Interviewer: Which surface does this antibody Fv cover on sodium/calcium exchanger regulatory protein 1 from Doryteuthis pealeii?

The target sequence is: MAADLAGKWILESSENFDDYMKAVGVGMVMRKMANAATPTQEIKIDGDSWSIKTSTTFKTTDISFTIGQEFDETTGDGRKIKTTCKIDGNAMIQDQKGSPDSILSREVKDGKMHMILKVNDVVCTRIYKRVD

The starting design is: VH: QVQLVQSGAEVKKPGASVKVSCKAFGYTFDGSFMHWVRQAPGQGLEWVGWIFWYLGETKYAQKFQGRVTMTRDTSISTAYMELSRLRSDDTAVYYCARLDLKLKDDPIGVWGQGTMVTVSS VL: DIQMTQSPSSVSASVGDRVTIACRASQDINKYANWYQQRPGKAPQLLIYAATSLNSGVPSRFSGSGSGTDFTLTINSLQPEDFATYYCQQNWDTPFTFGGGTKLEIK

Predicted structure:
């Protein structure tokens, strides 16, 4: 259930995040900081209204949106893009329209949040465990 | 705001070492990286390396590998650059600088006043 | 290493002139080009970051353009305080290399 995404999560493992960030145009300084971080995500869901607060030692970001409604997003690295989120089965899909376009998906599998980040032919996988 | 104040000029013999300090002042001095850049008399700017304030990790330009060591002491907001086995072509003004964005909101481009290091026999 | 080729190496101009300075990166550096001004005997000062963004407190007669490999600094209506040396720099990947500099001299 996409509703299972609600709660607090902390990064457990990461693959290809440097390549993903390079492909979206993030410079080496910011990639170094991001690769050193162990982020938490707090996801709150009230019907179709969602918020995701991502926190690291370096920065906290907070996005709020309604499923199906396009909104303006400023990414952690400062890109200003148009984003629409939708539910696809048990996953929530964050469709980012920018230069380049990127797709982020979040799905709970075996009690862990699997976050998949895609740009062009680059796929990044980040696995979060529940905090409580 | 952030201000970087460096140690005074040094005169050294070939083969010696020099250690330059760079103290940060300000309420929001905690940048992600401290950079070191040098400039020989009448010449351009040359990047020497950086230290990641948070973890103390370093990266050096290849020509300085094995001769340079960058450290920092977060308790006194001070970065250090030590250059060993000095040669006459190491004569330069050495700057500490913040050349990076912490994310997007902080101003960049804060430089120390420079430290002249003269290597002569 | 990424080389930054800066041209011209010097330029003579008068107060009120428009001057452009070019910088070419040896590979695609996206928007990660900075421009610095250095007055004699002083540390460099940041003018432009991320290719086009004006640093706080920099006069609007300075502007930056470009992306990828080709970048330009433009100074409109030169003022007496603008006669200095200018450097481009890339911060896409280490080592964070600088251009060779452009000395702007009064004609």
């Amino acid at each position: 259930m996409a509703a299972d995404l609600a709660g607090k999560w902390i990064l457990e493992s990461s693959e290809n995040f440097d390549d993903y960030m390079k492909a979206v145009g993030v410079g080496m300084v910011m990639r170094k900081m991001a690769n050193a971080a162990t982020p938490t995500q707090e996801i709150k869901i009230d019907g179709d209204s969602w918020s995701i607060k991502t926190s690291t030692t370096f920065k906290t970001t907070d996005i709020s949106f309604t499923i199906g409604q396009e909104f303006d997003e400023t990414t952690g690295d400062g890109r200003k893009i148009k984003t629409t989120c939708k539910i696809d089965g048990n996953a929530m899909i964050q469709d980012q329209k920018g230069s380049p376009d990127s797709i982020l998906s979040r799905e709970v599998k075996d009690g862990k949040m699997h976050m998949i980040l895609k740009v062009n032919d680059v796929v990044c996988t980040r696995i979060y465990k529940r905090v409580d | 705001q952030v201000q970087l104040v460096q140690s005074g000029a040094e005169v050294k013999k070939p083969g010696a070492s020099v250690k330059v300090s760079c103290k940060a002042f300000g309420y929001t001095f905690d940048g992600s990286f401290m950079h070191w850049v040098r400039q020989a008399p009448g010449q351009g700017l040359e990047w020497v390396g950086w230290i990641f304030w948070y973890l103390g990790e370093t990266k050096y330009a290849q020509k300085f590998q094995g001769r340079v060591t960058m450290t920092r002491d977060t308790s006194i907001s001070t970065a250090y650059m030590e250059l060993s086995r000095l040669r006459s072509d190491d004569t330069a003004v050495y700057y500490c600088a913040r050349l990076d964005l912490k994310l997007k909101d902080d101003p960049i481009g804060v430089w120390g006043q420079g430290t002249m290091v003269t290597v002569s026999s | 290493d990424i080389q930054m080729t800066q041209s011209p190496s010097s330029v003579s101009a008068s107060v009120g002139d428009r001057v452009t300075i070019a910088c070419r990166a040896s590979q695609d550096i996206n928007k990660y080009a900075n421009w610095y001004q250095q007055r004699p005997g002083k540390a460099p000062q940041l003018l432009i970051y991320a290719a086009t963004s004006l640093n706080s407190g920099v006069p609007s007669r300075f502007s930056g353009s470009g992306s990828g490999t080709d970048f330009t600094l433009t100074i409109n209506s030169l003022q007496p305080e603008d006669f200095a040396t200018y450097y481009c720099q890339q911060n896409w990947d280490t080592p964070f290399t600088f251009g060779g500099g452009t000395k702007l001299e009064i004609k």

Designer: It covers a helical patch bearing Met28, Val29, Met30, Lys32 and Met33, the loop from Gly25 to Gly27, and another loop around Phe58. Every structure and outcome here is computed, with no binding measured. Binder residues carry H: or L: for the heavy or light chain, target residues have no prefix, and numbering is sequential along each chain. Each step starts from the parent, the best design so far.

Interviewer: H:Lys102 has no steady contact, H:Lys104 grazes Lys59, and L:Asn30 grazes Gly25. What is the impact of H:K102I, H:K104T and L:N30Y?

Designer: Predicted binding strength is about the same, so the parent stays. H:Ile102 meets Met33 and L:Tyr30 meets Gly25, but contacts lost elsewhere with Val29 and Met30 may offset that.

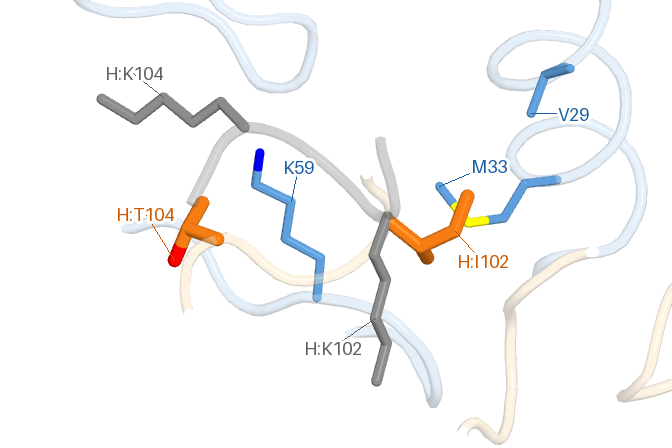
H:K104T and H:K102I near Val29, Met33 and Lys59, with the old binder laid onto the new pose, old side chains gray, new ones orange and target residues blue. Only one of the repeated predictions is pictured each time, with dashes for its possible hydrogen bonds; the text counts only contacts that most of the models share.

Interviewer: H:Phe33 touches Val29 and Lys32, H:Asp100 touches Val29, and L:Tyr32 hydrogen-bonds to the Gly25 and Gly27 backbone. Do H:F33Y, H:D100F and L:Y32L make the association less stable?

Designer: Yes, far less stable in the prediction, with no reliable pose. Leucine cannot make those hydrogen bonds, though the enlarged heavy-chain residues could also be responsible.

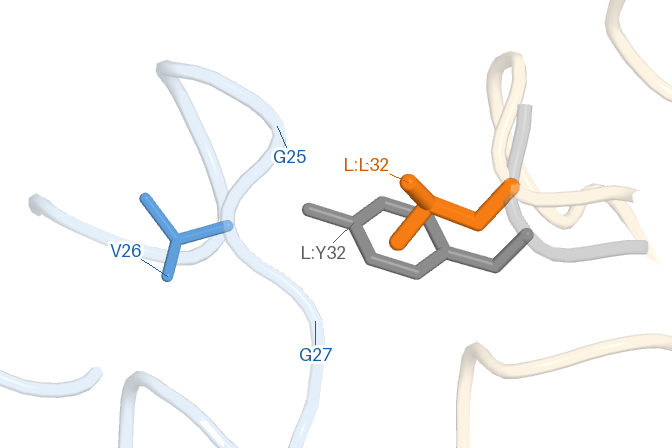
L:Y32L beside Gly25, Val26 and Gly27.

Interviewer: H:Tyr54 rests against Phe58. Is H:Y54S a gain-of-binding mutation?

Designer: No, it is predicted to be neutral. Serine loses Phe58, but the pose shifts, and new contacts, including a salt bridge from L:Asp93 to Lys22, may compensate.

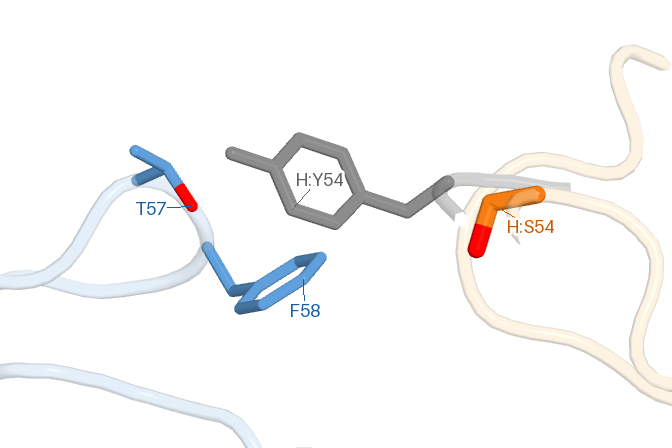
H:Y54S near Thr57 and Phe58.

Interviewer: H:Asp100 touches Val29, H:Leu103 touches Met30, and L:Tyr32 holds the glycine loop. Is a variant with H:D100M, H:L103E and L:Y32Q predicted to bind more strongly?

Designer: No, far more weakly, and its placement is uncertain. Losing the tyrosine again is a plausible cause, as is putting a charge beside Met30.

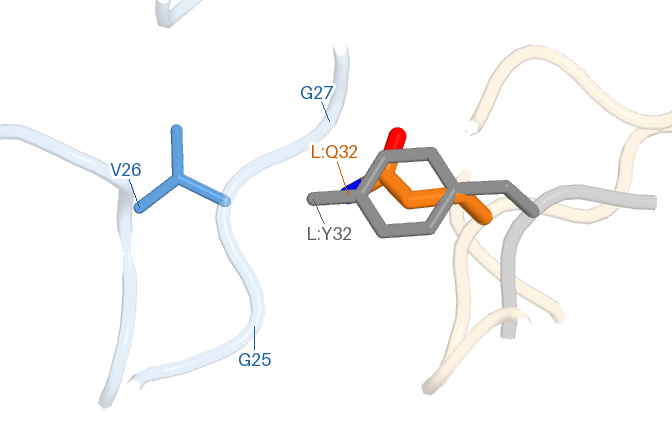
L:Y32Q beside Gly25, Val26 and Gly27.

Interviewer: H:Leu99 makes no consistent contact. Is binding lower or higher after H:L99T?

Designer: Predicted binding is much higher, and this becomes the parent. H:Thr99 and H:Asp106 now meet Val29, H:Leu101 reaches Met33, and L:Asp93 pairs with Lys22, while H:Asp100 and H:Leu103 let go. The smaller side chain probably lets this heavy-chain loop, CDR-H3, settle differently against the helix.

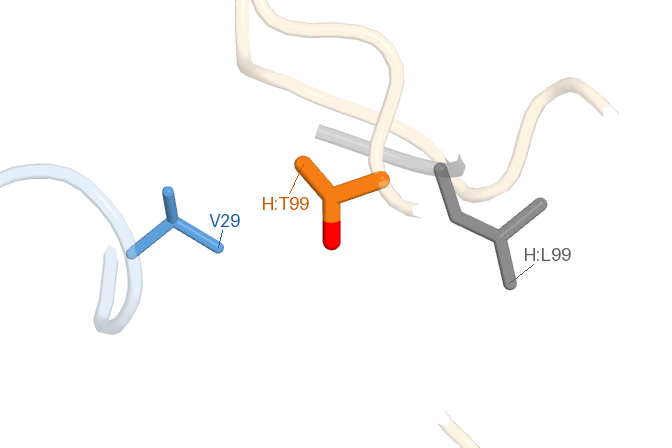
H:L99T beside Val29.

Interviewer: H:Phe52 lies against Met33 and Phe58. Would H:F52L compromise the hold?

Designer: Yes, the modelled hold is far weaker. Leucine makes no steady contact, and H:Tyr54 loses Thr57 and Phe58, suggesting that the broad ring supports this whole edge.

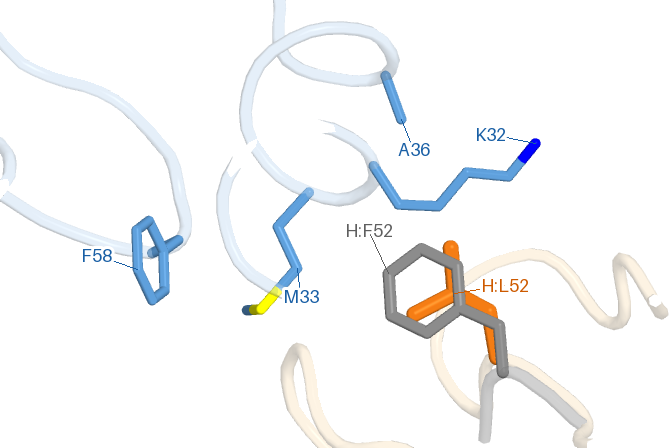
H:F52L with Lys32, Met33, Ala36 and Phe58.

Interviewer: H:Glu57 forms a salt bridge with Lys32, and L:Phe96 touches Met28. What do H:E57A and L:F96D do?

Designer: Computed binding strength falls sharply, leaving no dependable pose. Alanine cannot pair with lysine, and aspartate puts a charge by a greasy methionine; either could be costly.

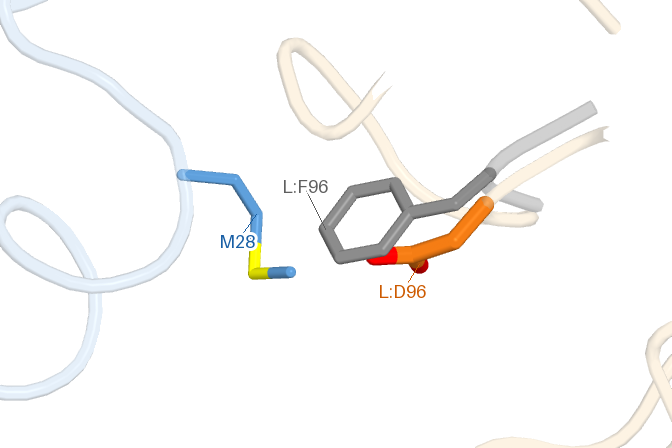
L:F96D beside Met28.

Interviewer: H:Gly31 brushes Met33 and Phe58, L:Trp92 covers Lys22 and the glycine loop, and L:Asp93 pairs with Lys22 and Arg31. Do H:G31W, L:W92Y and L:D93Y destabilize the association?

Designer: Yes, greatly, in a prediction that cannot place the binder reliably. Added bulk at H:31, a smaller ring at L:92 and the lost charge may each contribute.

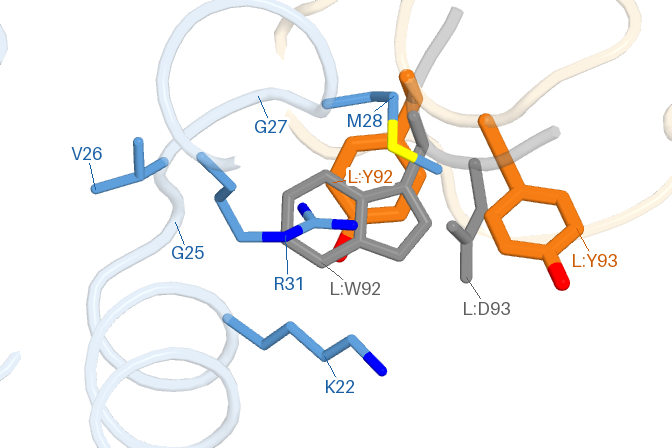
L:W92Y and L:D93Y with Lys22, Gly25 to Met28, and Arg31.

Interviewer: H:Phe33 contacts Val29, Lys32 and Met33. Does H:F33E gain binding?

Designer: No, it is predicted to lose heavily, with no trustworthy pose. Glutamate might seem to suit Lys32, but this site probably needs a ring against its nonpolar atoms, including the lysine's hydrocarbon stem.

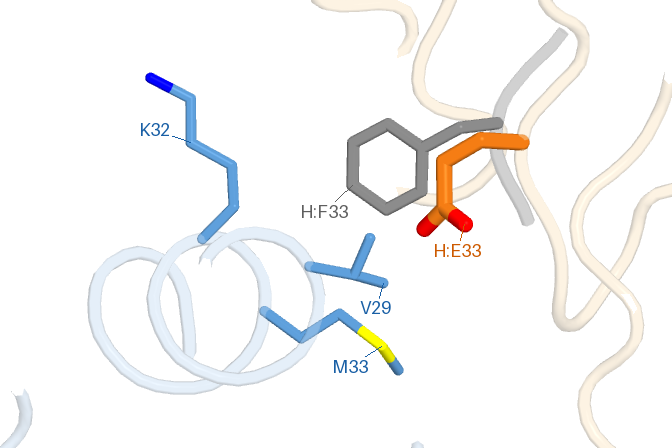
H:F33E with Val29, Lys32 and Met33.

Interviewer: H:Thr99 touches Val29, H:Leu101 touches Met33, and H:Asp106 touches Val29 and Met30. Do H:T99V, H:L101N and H:D106M strengthen predicted binding?

Designer: No, it appears weaker. H:Met106 adds Met33, but H:Val99 and H:Asn101 both disengage, which may outweigh that gain.

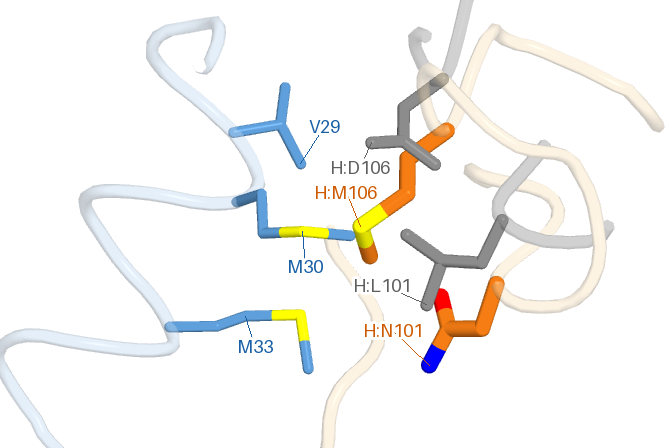
H:D106M and H:L101N with Val29, Met30 and Met33.

Interviewer: H:Trp50 sits against Met28 and Val29. Is binding lower or higher after H:W50M?

Designer: Much lower, as modelled. Methionine keeps neither contact, so a flexible hydrophobic chain apparently cannot replace the wide, rigid indole.

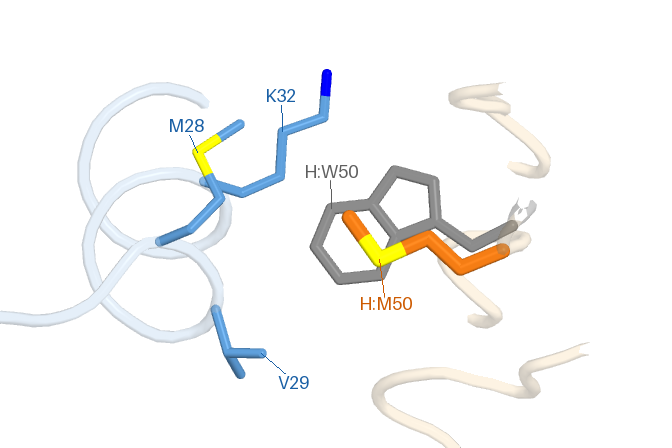
H:W50M with Met28, Val29 and Lys32.

Interviewer: H:Phe52 meets Met33 and Phe58, H:Glu57 pairs with Lys32, and L:Trp92 covers the glycine loop. Would H:F52V, H:E57W and L:W92I compromise the hold?

Designer: Yes, severely in the prediction, and no clear pose emerges. Two aromatic surfaces and a salt bridge go together, so the blame cannot be divided.

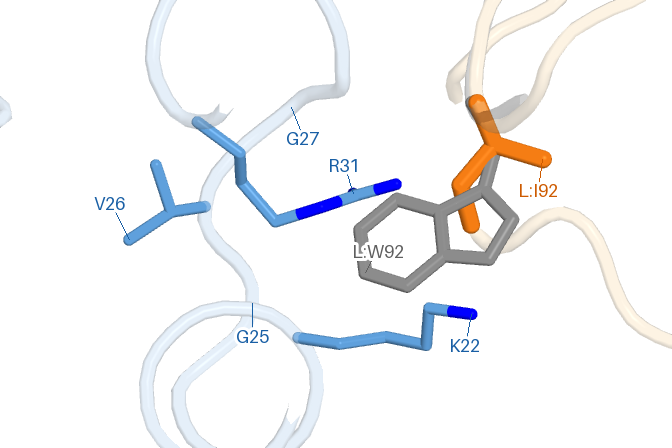
L:W92I with Lys22, Gly25 to Gly27, and Arg31.

Interviewer: H:Asp106 contacts Val29 and Met30, while L:Lys31 skims Gly25. How do H:D106F and L:K31L affect binding?

Designer: Its predicted strength hardly changes. H:Phe106 keeps both contacts, suggesting room for a ring. L:Leu31 has no steady partner, and the salt bridge to Lys22 disappears.

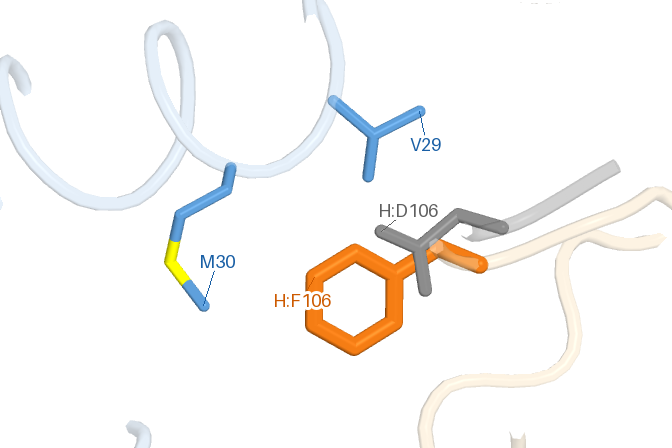
H:D106F beside Val29 and Met30.

Interviewer: H:Asp30 and H:Lys102 lack steady contacts, and H:Asp106 still meets Val29 and Met30. Do H:D30I, H:K102S and H:D106Y make the association less stable?

Designer: No, it is predicted to be slightly more stable, and all three enter the parent. H:Tyr106 keeps both contacts, H:Ile30 grazes Thr57 as H:Tyr54 leaves it, and H:Ser102 stays free. Tyrosine may suit the nonpolar patch better than aspartate, but no mutation is isolated.

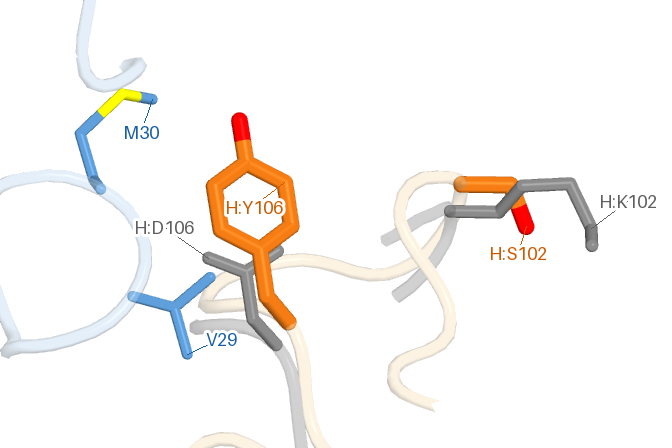
H:D106Y and H:K102S with Val29 and Met30.

Interviewer: H:Leu55 only brushes Ala36, and H:Ser102 has no partner. Do H:L55N and H:S102K count as a gain?

Designer: Yes, a slight predicted gain, making this the parent, with H:Lys102 restored. Neither position changes its contacts, though H:Ile30 settles against Thr57. The contacts offer little further explanation.

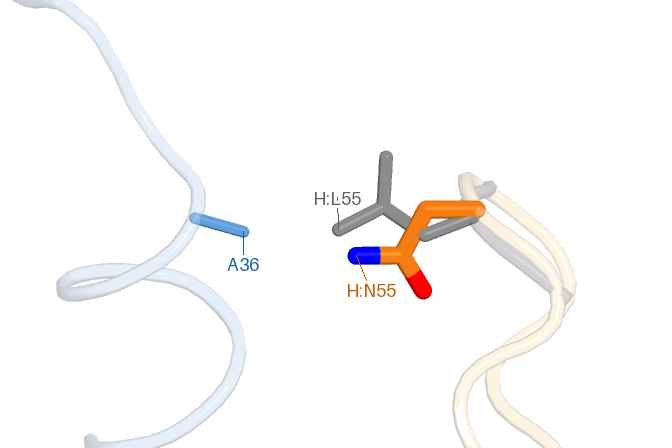
H:L55N beside Ala36.

Interviewer: H:Ser32, H:Lys102 and L:Thr52 have no lasting contacts. Is stronger binding predicted with H:S32Y, H:K102S and L:T52S?

Designer: No, it appears comparable, probably because none of the replacements engages the target either.

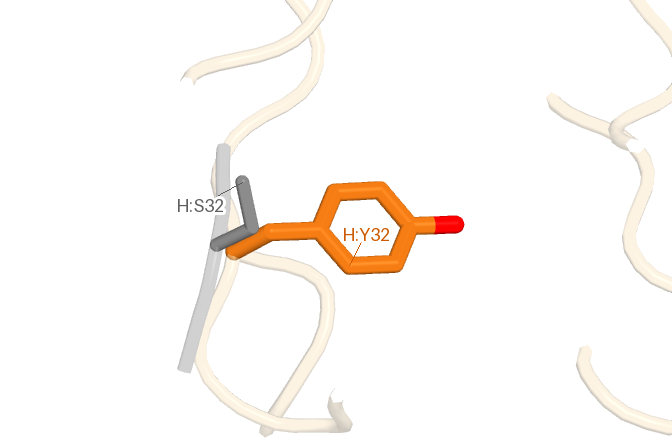
H:S32Y, with no target residue close enough to draw.

Interviewer: L:Phe96 now touches Met28 and Val29. Is binding lower or higher after L:F96V?

Designer: Neither; predicted binding is essentially unchanged. Valine gives up Val29 but keeps Met28, so a smaller nonpolar group seems sufficient.

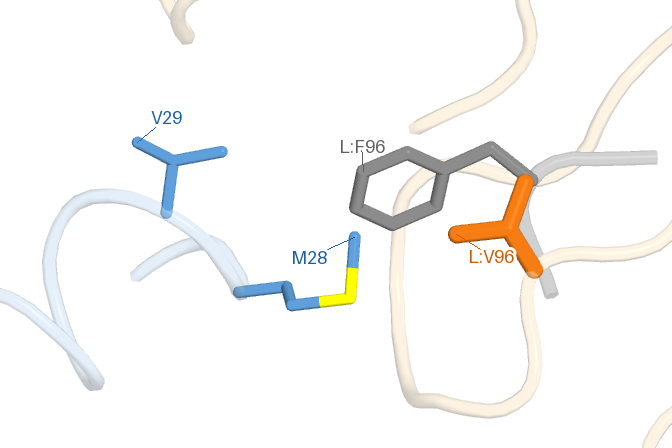
L:F96V beside Met28 and Val29.

Interviewer: H:Trp53 and L:Asn55 lack steady contacts, and L:Thr94 grazes Met28. Would H:W53F, L:N55H and L:T94D loosen the hold?

Designer: Unlikely; the modelled hold stays about level. L:Asp94 rests against Met28 and the other two remain unengaged, while gains and losses elsewhere may cancel.

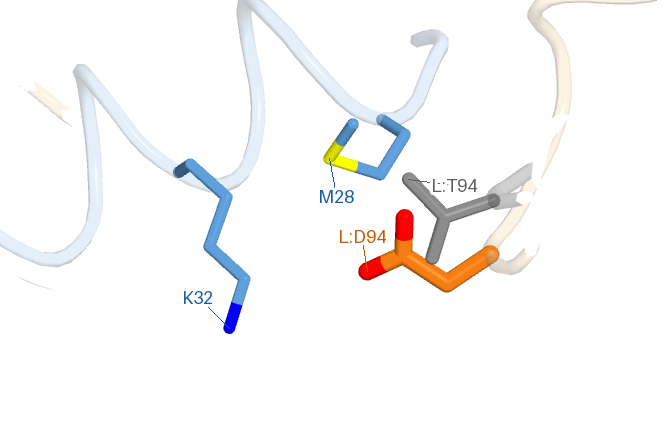
L:T94D with Met28 and Lys32.

Interviewer: With H:Ser32 unengaged and L:Thr94 just reaching Met28, what is the impact of H:S32Y and L:T94N?

Designer: Predicted binding strength decreases slightly. L:Asn94 meets Met28 and H:Tyr32 stays free. Contacts with Thr57, Val29 and Met33 are lost elsewhere, but neutral steps show such losses too, so the cause is unclear.

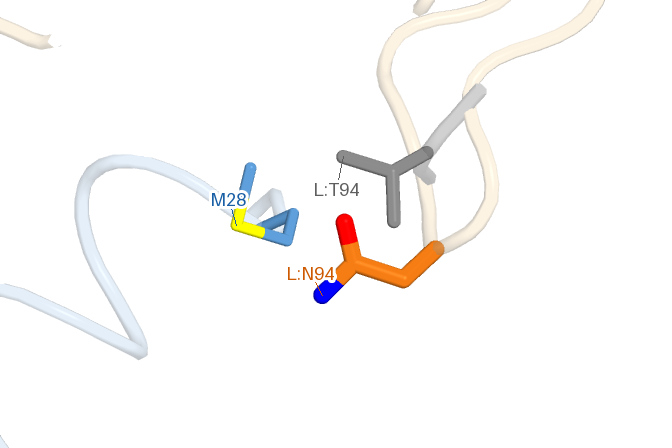
L:T94N beside Met28.

Interviewer: Which design ranks highest overall?

Designer: The one carrying H:D30I, H:L55N, H:L99T and H:D106Y. It is predicted to bind far better than the start, with a confidently modelled interface.

Its sequence is: VH: QVQLVQSGAEVKKPGASVKVSCKAFGYTFIGSFMHWVRQAPGQGLEWVGWIFWYNGETKYAQKFQGRVTMTRDTSISTAYMELSRLRSDDTAVYYCARTDLKLKDYPIGVWGQGTMVTVSS VL: DIQMTQSPSSVSASVGDRVTIACRASQDINKYANWYQQRPGKAPQLLIYAATSLNSGVPSRFSGSGSGTDFTLTINSLQPEDFATYYCQQNWDTPFTFGGGTKLEIK

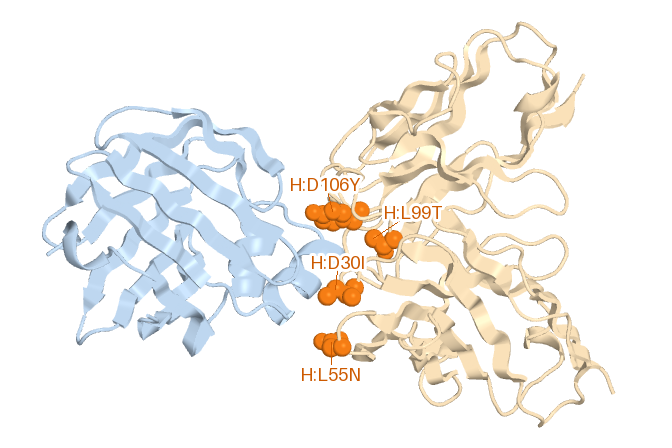
The whole final complex, with the target pale blue, the binder pale orange and side chains that differ from the start as orange spheres.

Interviewer: What does this target want from a binder?

Designer: The predictions favor aromatic rings at H:33, H:50 and H:52 against the patch from Met28 to Met33, and threonine over leucine at H:99. They favor keeping H:Leu101 by Met33, and accept a ring at H:106 over Val29 and Met30. The best design also retains L:Tyr32 and L:Trp92 along the glycine loop, with acidic H:Glu57 facing Lys32 and L:Asp93 facing Lys22 and Arg31, although these four change only in combinations.

L:96 can be smaller if it stays nonpolar. The predictions argue against trading the central heavy-chain rings for aliphatic or charged side chains and, less certainly, against acids at L:96 or H:103.